# Reading a minibinder's interface with a ferritin-like protein

The target is a ferritin-like domain-containing protein from a Halanaerobiaceae bacterium, or possibly one domain of that protein. Its binding site is mostly helical, with hydrophobic side chains lying among charged and polar ones.

Target sequence: MQRDILIKWLNWFYTLEMSQVELYLTQARHSNDDYLANVLLTLAATEIRHAESIKEIIIKLDSQVMLIDKLLSQIIGYIPGQVSPFIGKSNLYYYNYSLESIAVHDYKLFLKSLDFNSKIERDLAPLLLNNMIDEDLHRLWFKGQRESLS

Starting binder, 63 residues: MKEDEAIYGKIFDGKEYRKHIKKKKKLRKIDKKINSDDSSSKSEEEIQKSFEQLYADSVEDID

Backbone model:
């Protein structure tokens, strides 16, 4: 794919991963359920590793990371995290499931768009698939937790 | 790509986590083949086919 399109994909994923970090950290901070808080902190740590691996690729492409999309990060992560103690566990699990589902879907689209004639895109493919496999586990966990409440 | 089984094993269990471990093990093998100095044109084709199969399997599980 064109270099500018590749960089836009990577910046989207970096923003998405860091929004997930903010979301899970904020939800964990407000949780009175120690097990749930520990899960959320563990997931936040995973999303940090995902974000760092994406950032390394953006830097290799000699490009600037768009870390400062604060509005999108606030809408997706911080604000929903701050309201989490007021919406109940069922809505928390549904929101997190939905966000993880978007992440999985977007990773699938990005993986399908890769040009395997490009060395950078060949090397990127295992990283993207690794991240998607993690997001799918998170997605299924939140789905299962919500179902267990009914 | 590092395996997170020790961290996730304290939190996740059940059928979906076991599938996750299997997918991660397959991915690690493919990643090691990509980084091998023994690669040939046939080996590269084998690696790409293995990756495409793992991708297809992973996508089907999501749907």

The binder has three helices. Helix 1 lies near the target's T42, T46 and H138, helix 2 follows the target from P126 to L140, and helix 3 meets its L111, F116 and L129. Every structure and every change in binding here is a prediction, with nothing measured. Each mutant is made from, and compared with, the best design so far, which I call the parent sequence.

## The middle of helix 2

The first mutant is L27V. The binder's leucine rests against the target's P126, L129 and N130, and valine is a carbon shorter. The prediction is that L27V leaves the binder holding the target far less tightly.

No reliable bound arrangement emerges, so there are no new contacts to inspect. The starting binder may depend on leucine's reach, or on its greater preference for a helix.

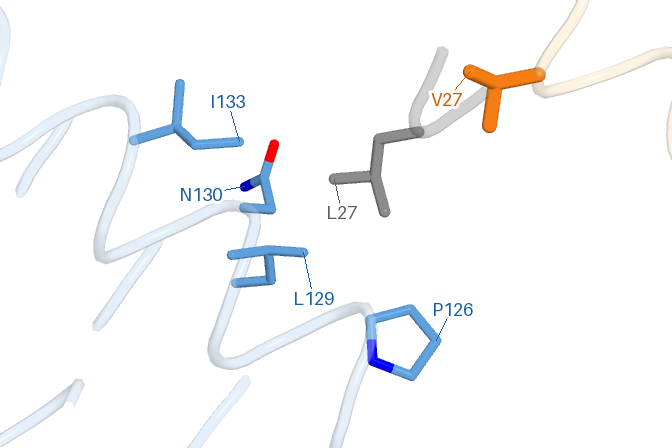
L27V overlaid on the parent's pose, with the old side chain in gray, the new one in orange and target residues P126, L129, N130 and I133 in blue. Only one of the repeated predictions is pictured each time, with dashes for its possible hydrogen bonds; only those that persist from model to model count as bonds in the text.

L27F replaces the same leucine with an aromatic ring, facing the same patch. I'd call it a heavy loser for predicted binding.

Again the binder cannot be placed with confidence. A rigid ring may be too bulky here, and the two results suggest that, in the starting sequence, shape matters as well as hydrophobicity. L27 stays.

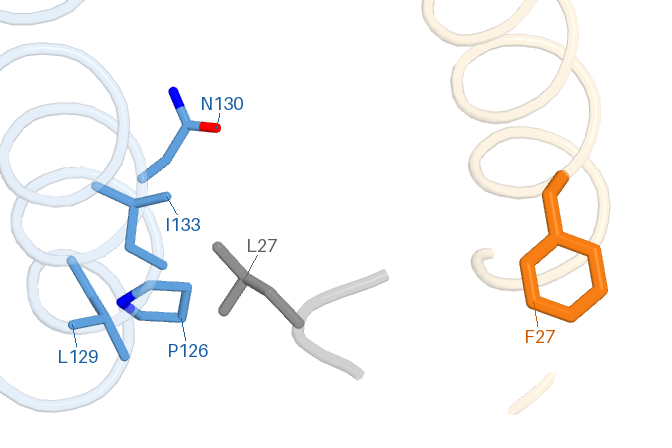
L27F overlaid on the parent's pose, beside target residues P126, L129, N130 and I133.

## Around the edges of the interface

M1F changes the binder's first residue, a loop methionine that touches the target's N130. With this substitution, computed affinity roughly matches that of the parent sequence.

Phenylalanine touches the same asparagine and finds no new partner, perhaps because a polar neighbour offers a ring little. Methionine is retained.

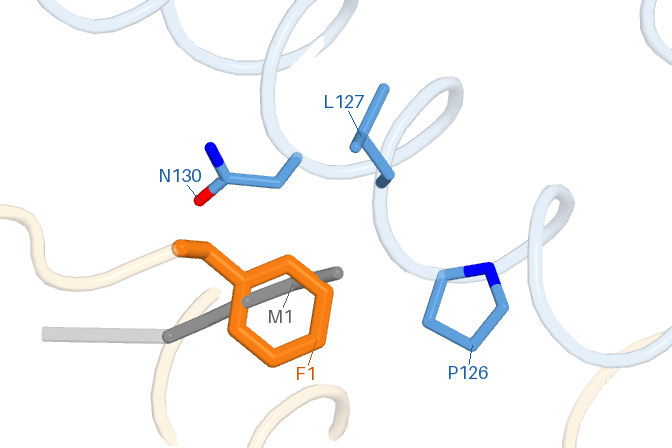
M1F with target residues P126, L127 and N130.

E16Q removes the charge from a helix 2 glutamate that lies against the target's L140. Benchmarked against the parent sequence, the mutant ranks higher for predicted binding.

Glutamine only grazes the target's L137 and L140, so added packing doesn't explain the gain. A neutral amide may simply cost less than an acid beside these leucines. E16Q is carried forward.

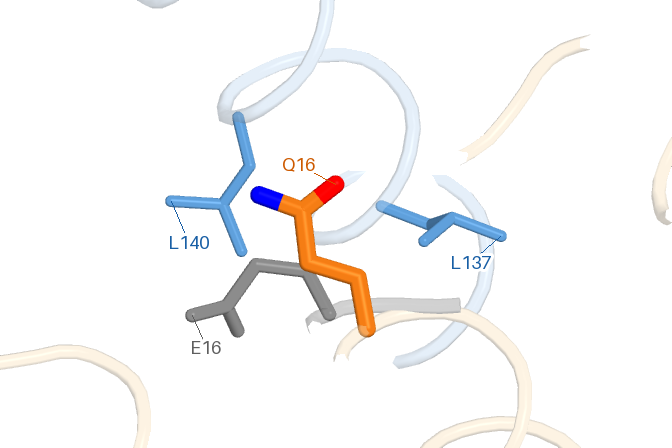
E16Q with target residues L137 and L140.

The next mutant combines Q16L with Y55K. The binder's Q16 has only those light contacts, while its Y55, on helix 3, hydrogen bonds to the backbone of the target's K108 and leans on L111 and K112. The pair is expected to leave the binder gripping far less tightly.

No dependable complex is predicted. My guess is that a positive charge sits badly among the target's leucine and lysines, but neither substitution is tested alone, so Q16L could be responsible too. Both are dropped.

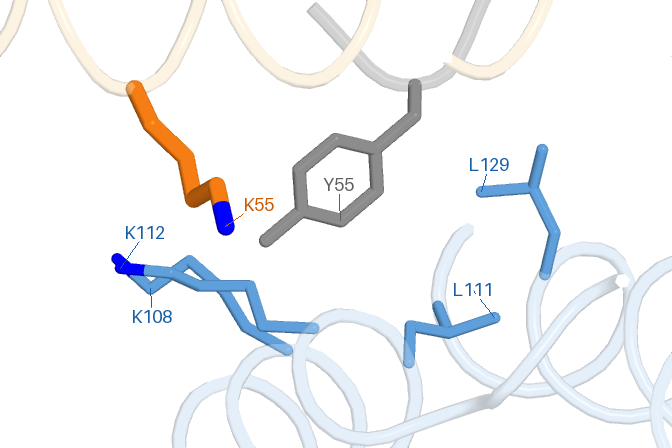
Y55K overlaid on the parent's pose, with target residues K108, L111, K112 and L129.

## Polar contacts on helices 1 and 2

D4Q replaces a helix 1 aspartate that forms a salt bridge with the target's R49. I'd call this one a winner for modelled binding.

Glutamine gives up the bridge and merely brushes the target's T42, T46 and R49. In the starting complex, though, the aspartate also sits near the target's D134, so relief from like-charge repulsion may outweigh the loss. Exposed salt bridges are often worth little, because water competes for both partners. D4Q joins the parent sequence.

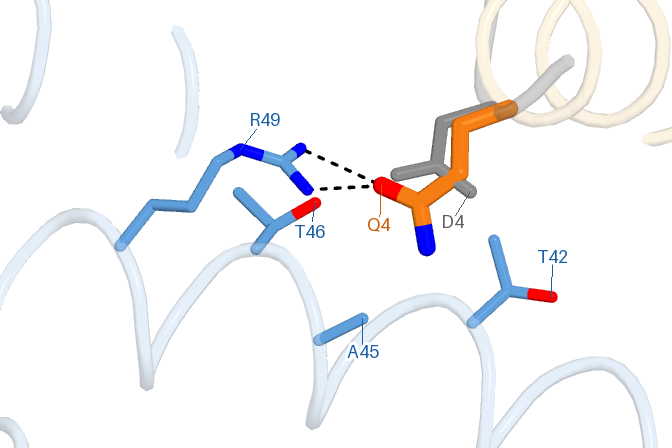
D4Q with target residues T42, A45, T46 and R49.

One turn along the helix, Y8F removes a hydroxyl group. The binder's tyrosine hydrogen bonds to the target's T46 and H138 while nestling against T42, L137 and H138. With phenylalanine there, predicted affinity falls far below the parent's.

The ring still touches the target's T42 and L137 and now meets L43, and the binder's K24 picks up contact with the target's I133. The hydrogen bonds are gone, however, which suggests that the hydroxyl anchors helix 1 in a way that packing cannot replace. Y8 stays.

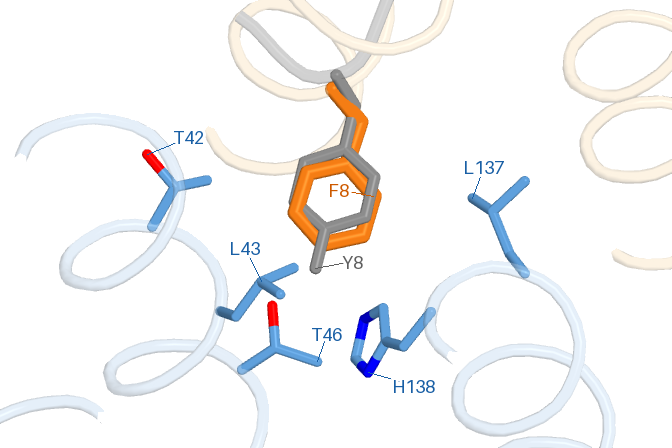
Y8F with target residues T42, L43, T46, L137 and H138.

K24L puts leucine in place of a helix 2 lysine that hydrogen bonds to the target's N130 and makes a salt bridge with its D134. Set against the parent sequence, this mutant ranks far lower for computed binding.

Leucine makes only glancing contact with the target's N130 and I133, although the binder's Q4 settles against the target's R49. The likely cost is leaving the target's N130 and D134 without their polar partner. The lysine is kept.

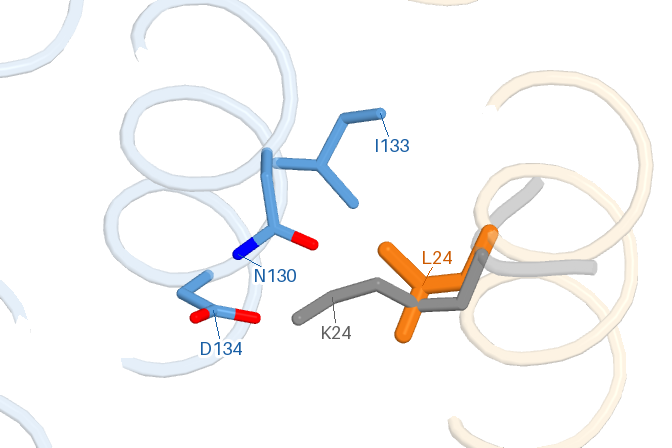
K24L with target residues N130, I133 and D134.

## Where helix 2, helix 3 and the tail meet the target

H20F and S58T arrive together. On helix 2, H20 lies against the target's I133, D134 and L137 and hydrogen bonds to D134. In the binder's tail loop, S58 skims the target's L129, M132 and I133. Going by the prediction, the pair probably leaves the binder holding on more tightly.

F20 keeps the histidine's packing without its hydrogen bond, and T58 sits more firmly on the target's L129 and M132. Elsewhere, the binder's K24 gains contact with the target's I133, and its Y55 with M132. Its D31 leaves the target's P126, and its E44 loses a salt bridge to R122. Better cover for the hydrophobic surface plausibly explains the gain, though the credit can't be divided. Both substitutions are carried forward.

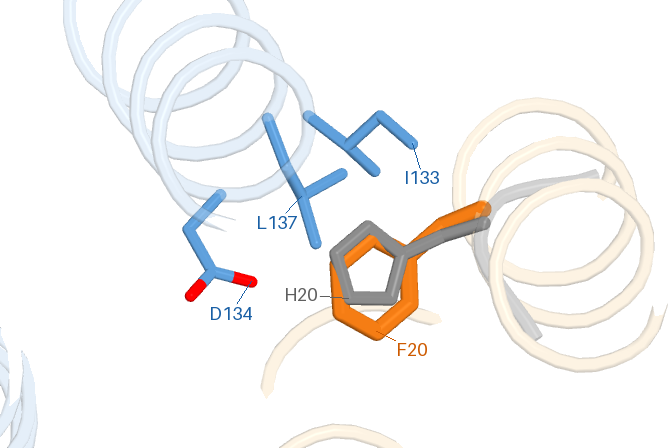
H20F with target residues I133, D134 and L137.

Y55V and V59G shrink two binder side chains at once. Y55 now touches the target's K108, L111 and M132 and still hydrogen bonds to the K108 backbone, while V59 rests on that same lysine. I'd call the combination a predicted winner.

V55 loses the hydrogen bond but keeps the packing partners and adds the target's L129. The backbone of G59 hydrogen bonds to the target's K108 and D136. The binder's L27 and L54 also reach the target's I133, and its D31 returns to P126, while its I11, T58 and I62 lose touch with the target's W141, L129 and M132, respectively.

A compact hydrophobic residue and a flexible glycine may let this end of the binder settle differently, but either could be doing most of the work. Both enter the parent sequence.

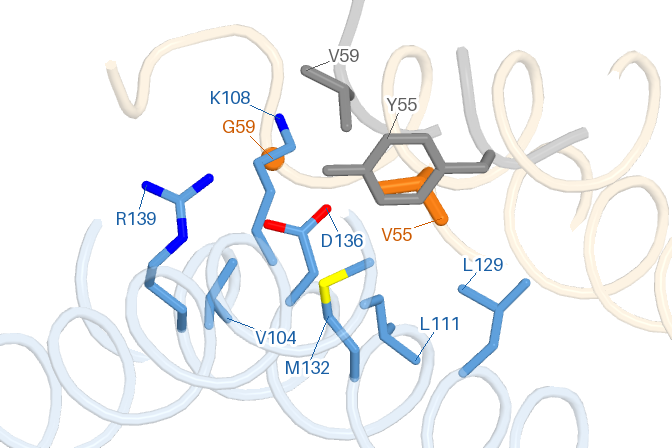
Y55V and V59G with target residues V104, K108, L111, L129, M132, D136 and R139.

## Along helix 2

K19R exchanges one positive side chain for another at a binder position with no lasting target contact. In this mutant, modelled affinity is about level with the parent's.

Arginine finds no steady partner either, which probably explains the result. The binder's E60 comes near the like-charged D136 of the target, with no evident cost. The parent is unchanged.

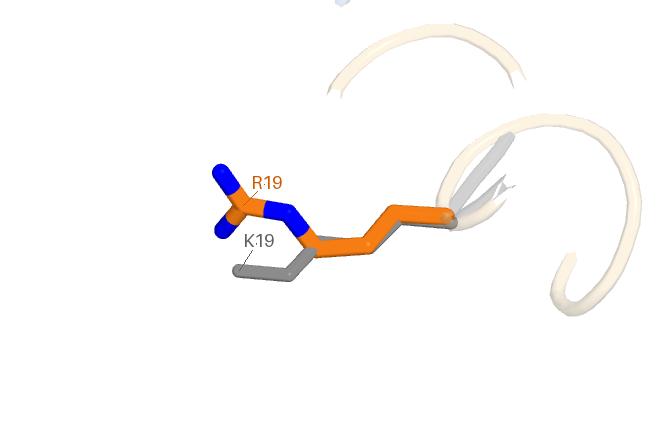
K19R, with no target residue close enough to be drawn.

K23Y replaces a binder lysine that leans on the target's I133. Compared with the parent sequence, it ranks about equally for predicted binding.

Tyrosine leans on the same isoleucine, while the binder's L54 loses its contact there. A ring seems to serve no better than lysine's hydrocarbon stem, and K23 remains.

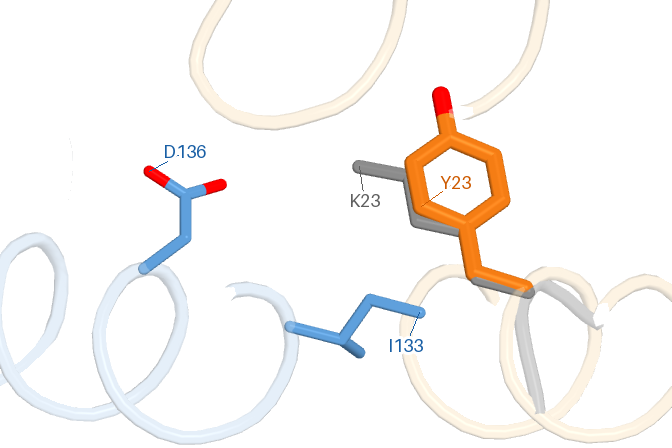
K23Y with target residues I133 and D136.

L27V now returns in a different parent sequence, where the leucine touches the target's P126, L129, N130 and I133. This time it is predicted to leave the binder holding about as tightly.

Valine keeps only P126 and L129. The binder's F51 gains the target's L114, and its V55 trades the target's L129 and M132 for K112. A backbone hydrogen bond to the target's K108 is lost at the binder's G59 and gained at V55.

The substitution isn't kept, but the contrast with its large predicted cost in the starting binder is instructive. The intervening changes may have made the interface sturdy enough to absorb a local loss.

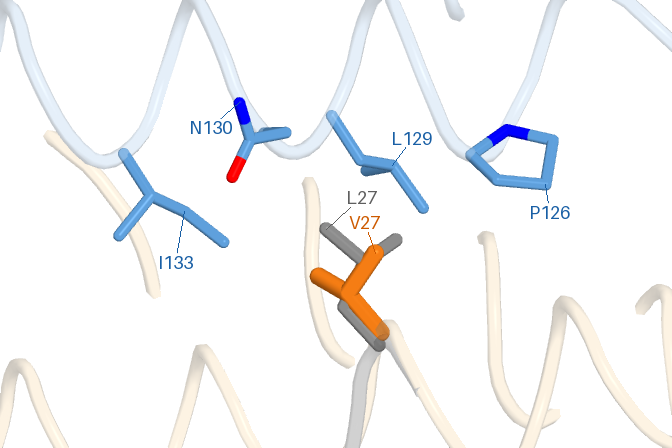
L27V with target residues P126, L129, N130 and I133.

K24R changes the binder lysine that hydrogen bonds to the target's N130, pairs with D134 and touches I133. I'd call it neutral for computed binding.

Arginine loses the I133 contact but preserves the hydrogen bond and salt bridge. Read alongside K24L, this suggests that the polar interactions are what count here. The parent keeps lysine.

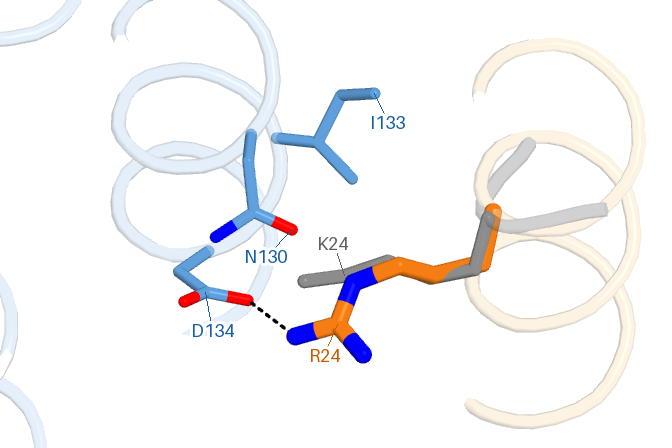
K24R with target residues N130, I133 and D134.

K23Y and K24R are next combined, replacing neighbouring binder lysines that both touch the target's I133, with K24 also bonding to N130 and D134. With both in place, expected affinity stays close to the parent's.

The contacts echo the single mutants: Y23 rests on the target's I133, R24 keeps its polar partners, and the binder's L54 leaves I133. There is no sign of cooperation, and neither is adopted.

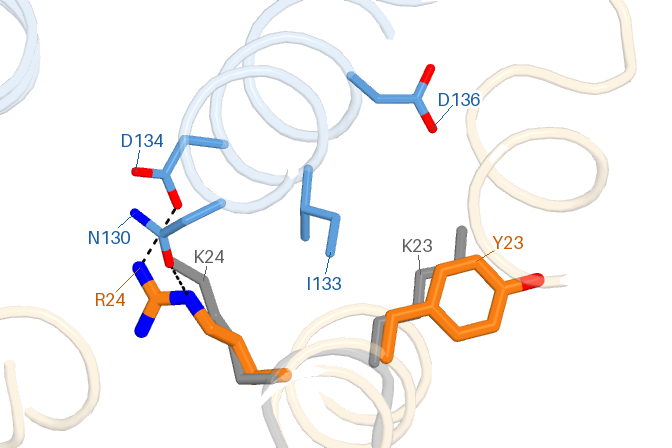
K23Y and K24R with target residues N130, I133, D134 and D136.

## Helix 3 and the patch around the target's F116

This mutant pairs L27V with F51V. The binder's L27 spans the target's P126, L129, N130 and I133, and its F51 sits among the target's L111, F116, A125 and L129. Benchmarked against the parent sequence, the pair ranks about the same for modelled binding.

V27 retains P126 and L129, and V51 retains F116 and L129. The binder's E44, I47 and V55 gain the target's R122, F116 and K112, respectively. Meanwhile its V55 leaves the target's L129, its T58 leaves I133, and its G59 loses the hydrogen bond to D136. Gains and losses may roughly cancel. The parent stands.

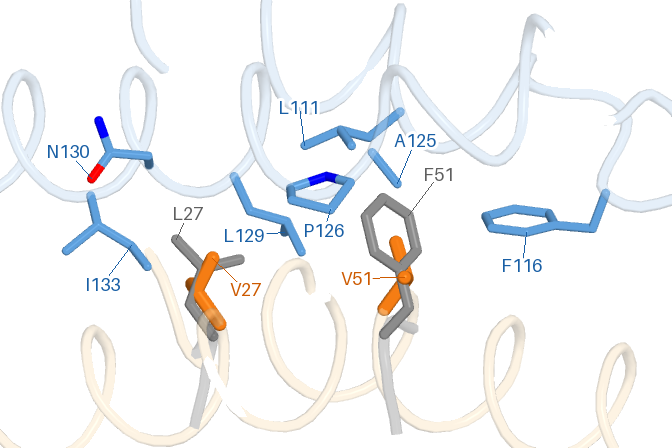
L27V and F51V with target residues L111, F116, A125, P126, L129, N130 and I133.

E44L makes a helix 3 position hydrophobic, replacing a glutamate that hardly reaches the target's R122. By the prediction, it probably leaves binding just about as tight.

Leucine does lie against the arginine, but such a peripheral contact may bury too little surface to matter. E44 is retained.

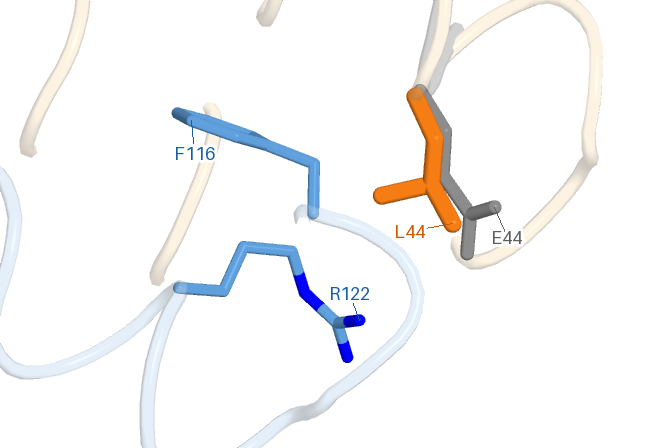
E44L with target residues F116 and R122.

F51V on its own removes the binder's ring from among the target's L111, F116, A125 and L129. I'd call it neutral for predicted binding.

Valine holds on to F116 and L129. The binder's I30, I34 and E44 gain the target's L129, D123 and R122, respectively, while its L27 and T58 lose I133 and its V55 loses L129. Nearby residues appear able to compensate for the smaller side chain. The substitution is not carried forward.

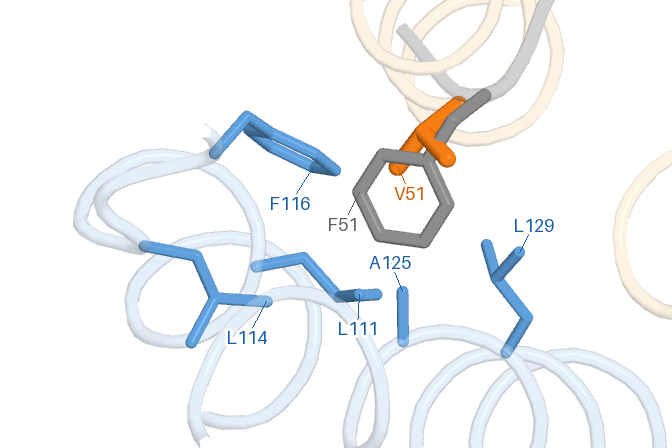
F51V with target residues L111, L114, F116, A125 and L129.

## What this target wants from a binder

The best design is the parent sequence established by Y55V and V59G, which also carries D4Q, E16Q, H20F and S58T. It is predicted to bind far better than the starting binder, with a confidently modelled interface.

Final sequence: MKEQEAIYGKIFDGKQYRKFIKKKKKLRKIDKKINSDDSSSKSEEEIQKSFEQLVADTGEDID

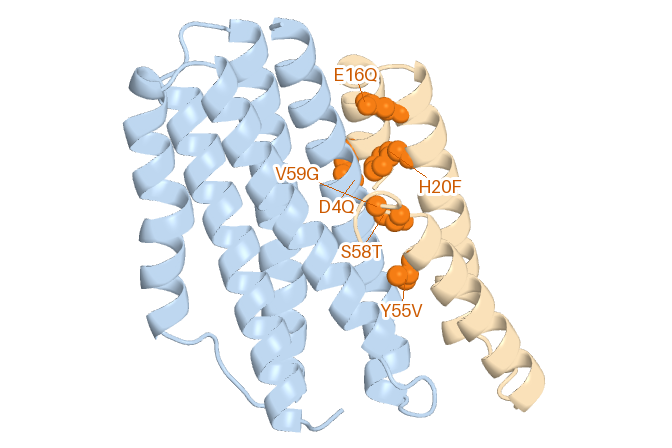
The whole final complex, with the target in pale blue, the binder in pale orange and side chains that differ from the start as orange spheres.

The predictions favor two polar anchors on the binder: tyrosine at position 8, hydrogen bonding to the target's T46 and H138, and lysine or arginine at 24, meeting the target's N130 and D134. At binder positions 4 and 16 they prefer glutamine to the original acids, and in the final complex Q4 hydrogen bonds to the target's D134.

Over the target's L129, M132, I133 and L137, they favor hydrophobic cover from the binder's F20, L27, V55 and T58, with G59 offering its backbone to the target's K108 and D136. The support for F20 with T58, and for V55 with G59, comes only in pairs. In this improved binder, positions 27 and 51 tolerate valine, and the substitutions tried along the way at 1, 19, 23 and 44 make little predicted difference.

The predictions argue against removing the hydroxyl at binder position 8, putting leucine at 24, or combining lysine at 55 with leucine at 16. They also favor leaving the leucine at 27 alone until the rest of the interface can support a change.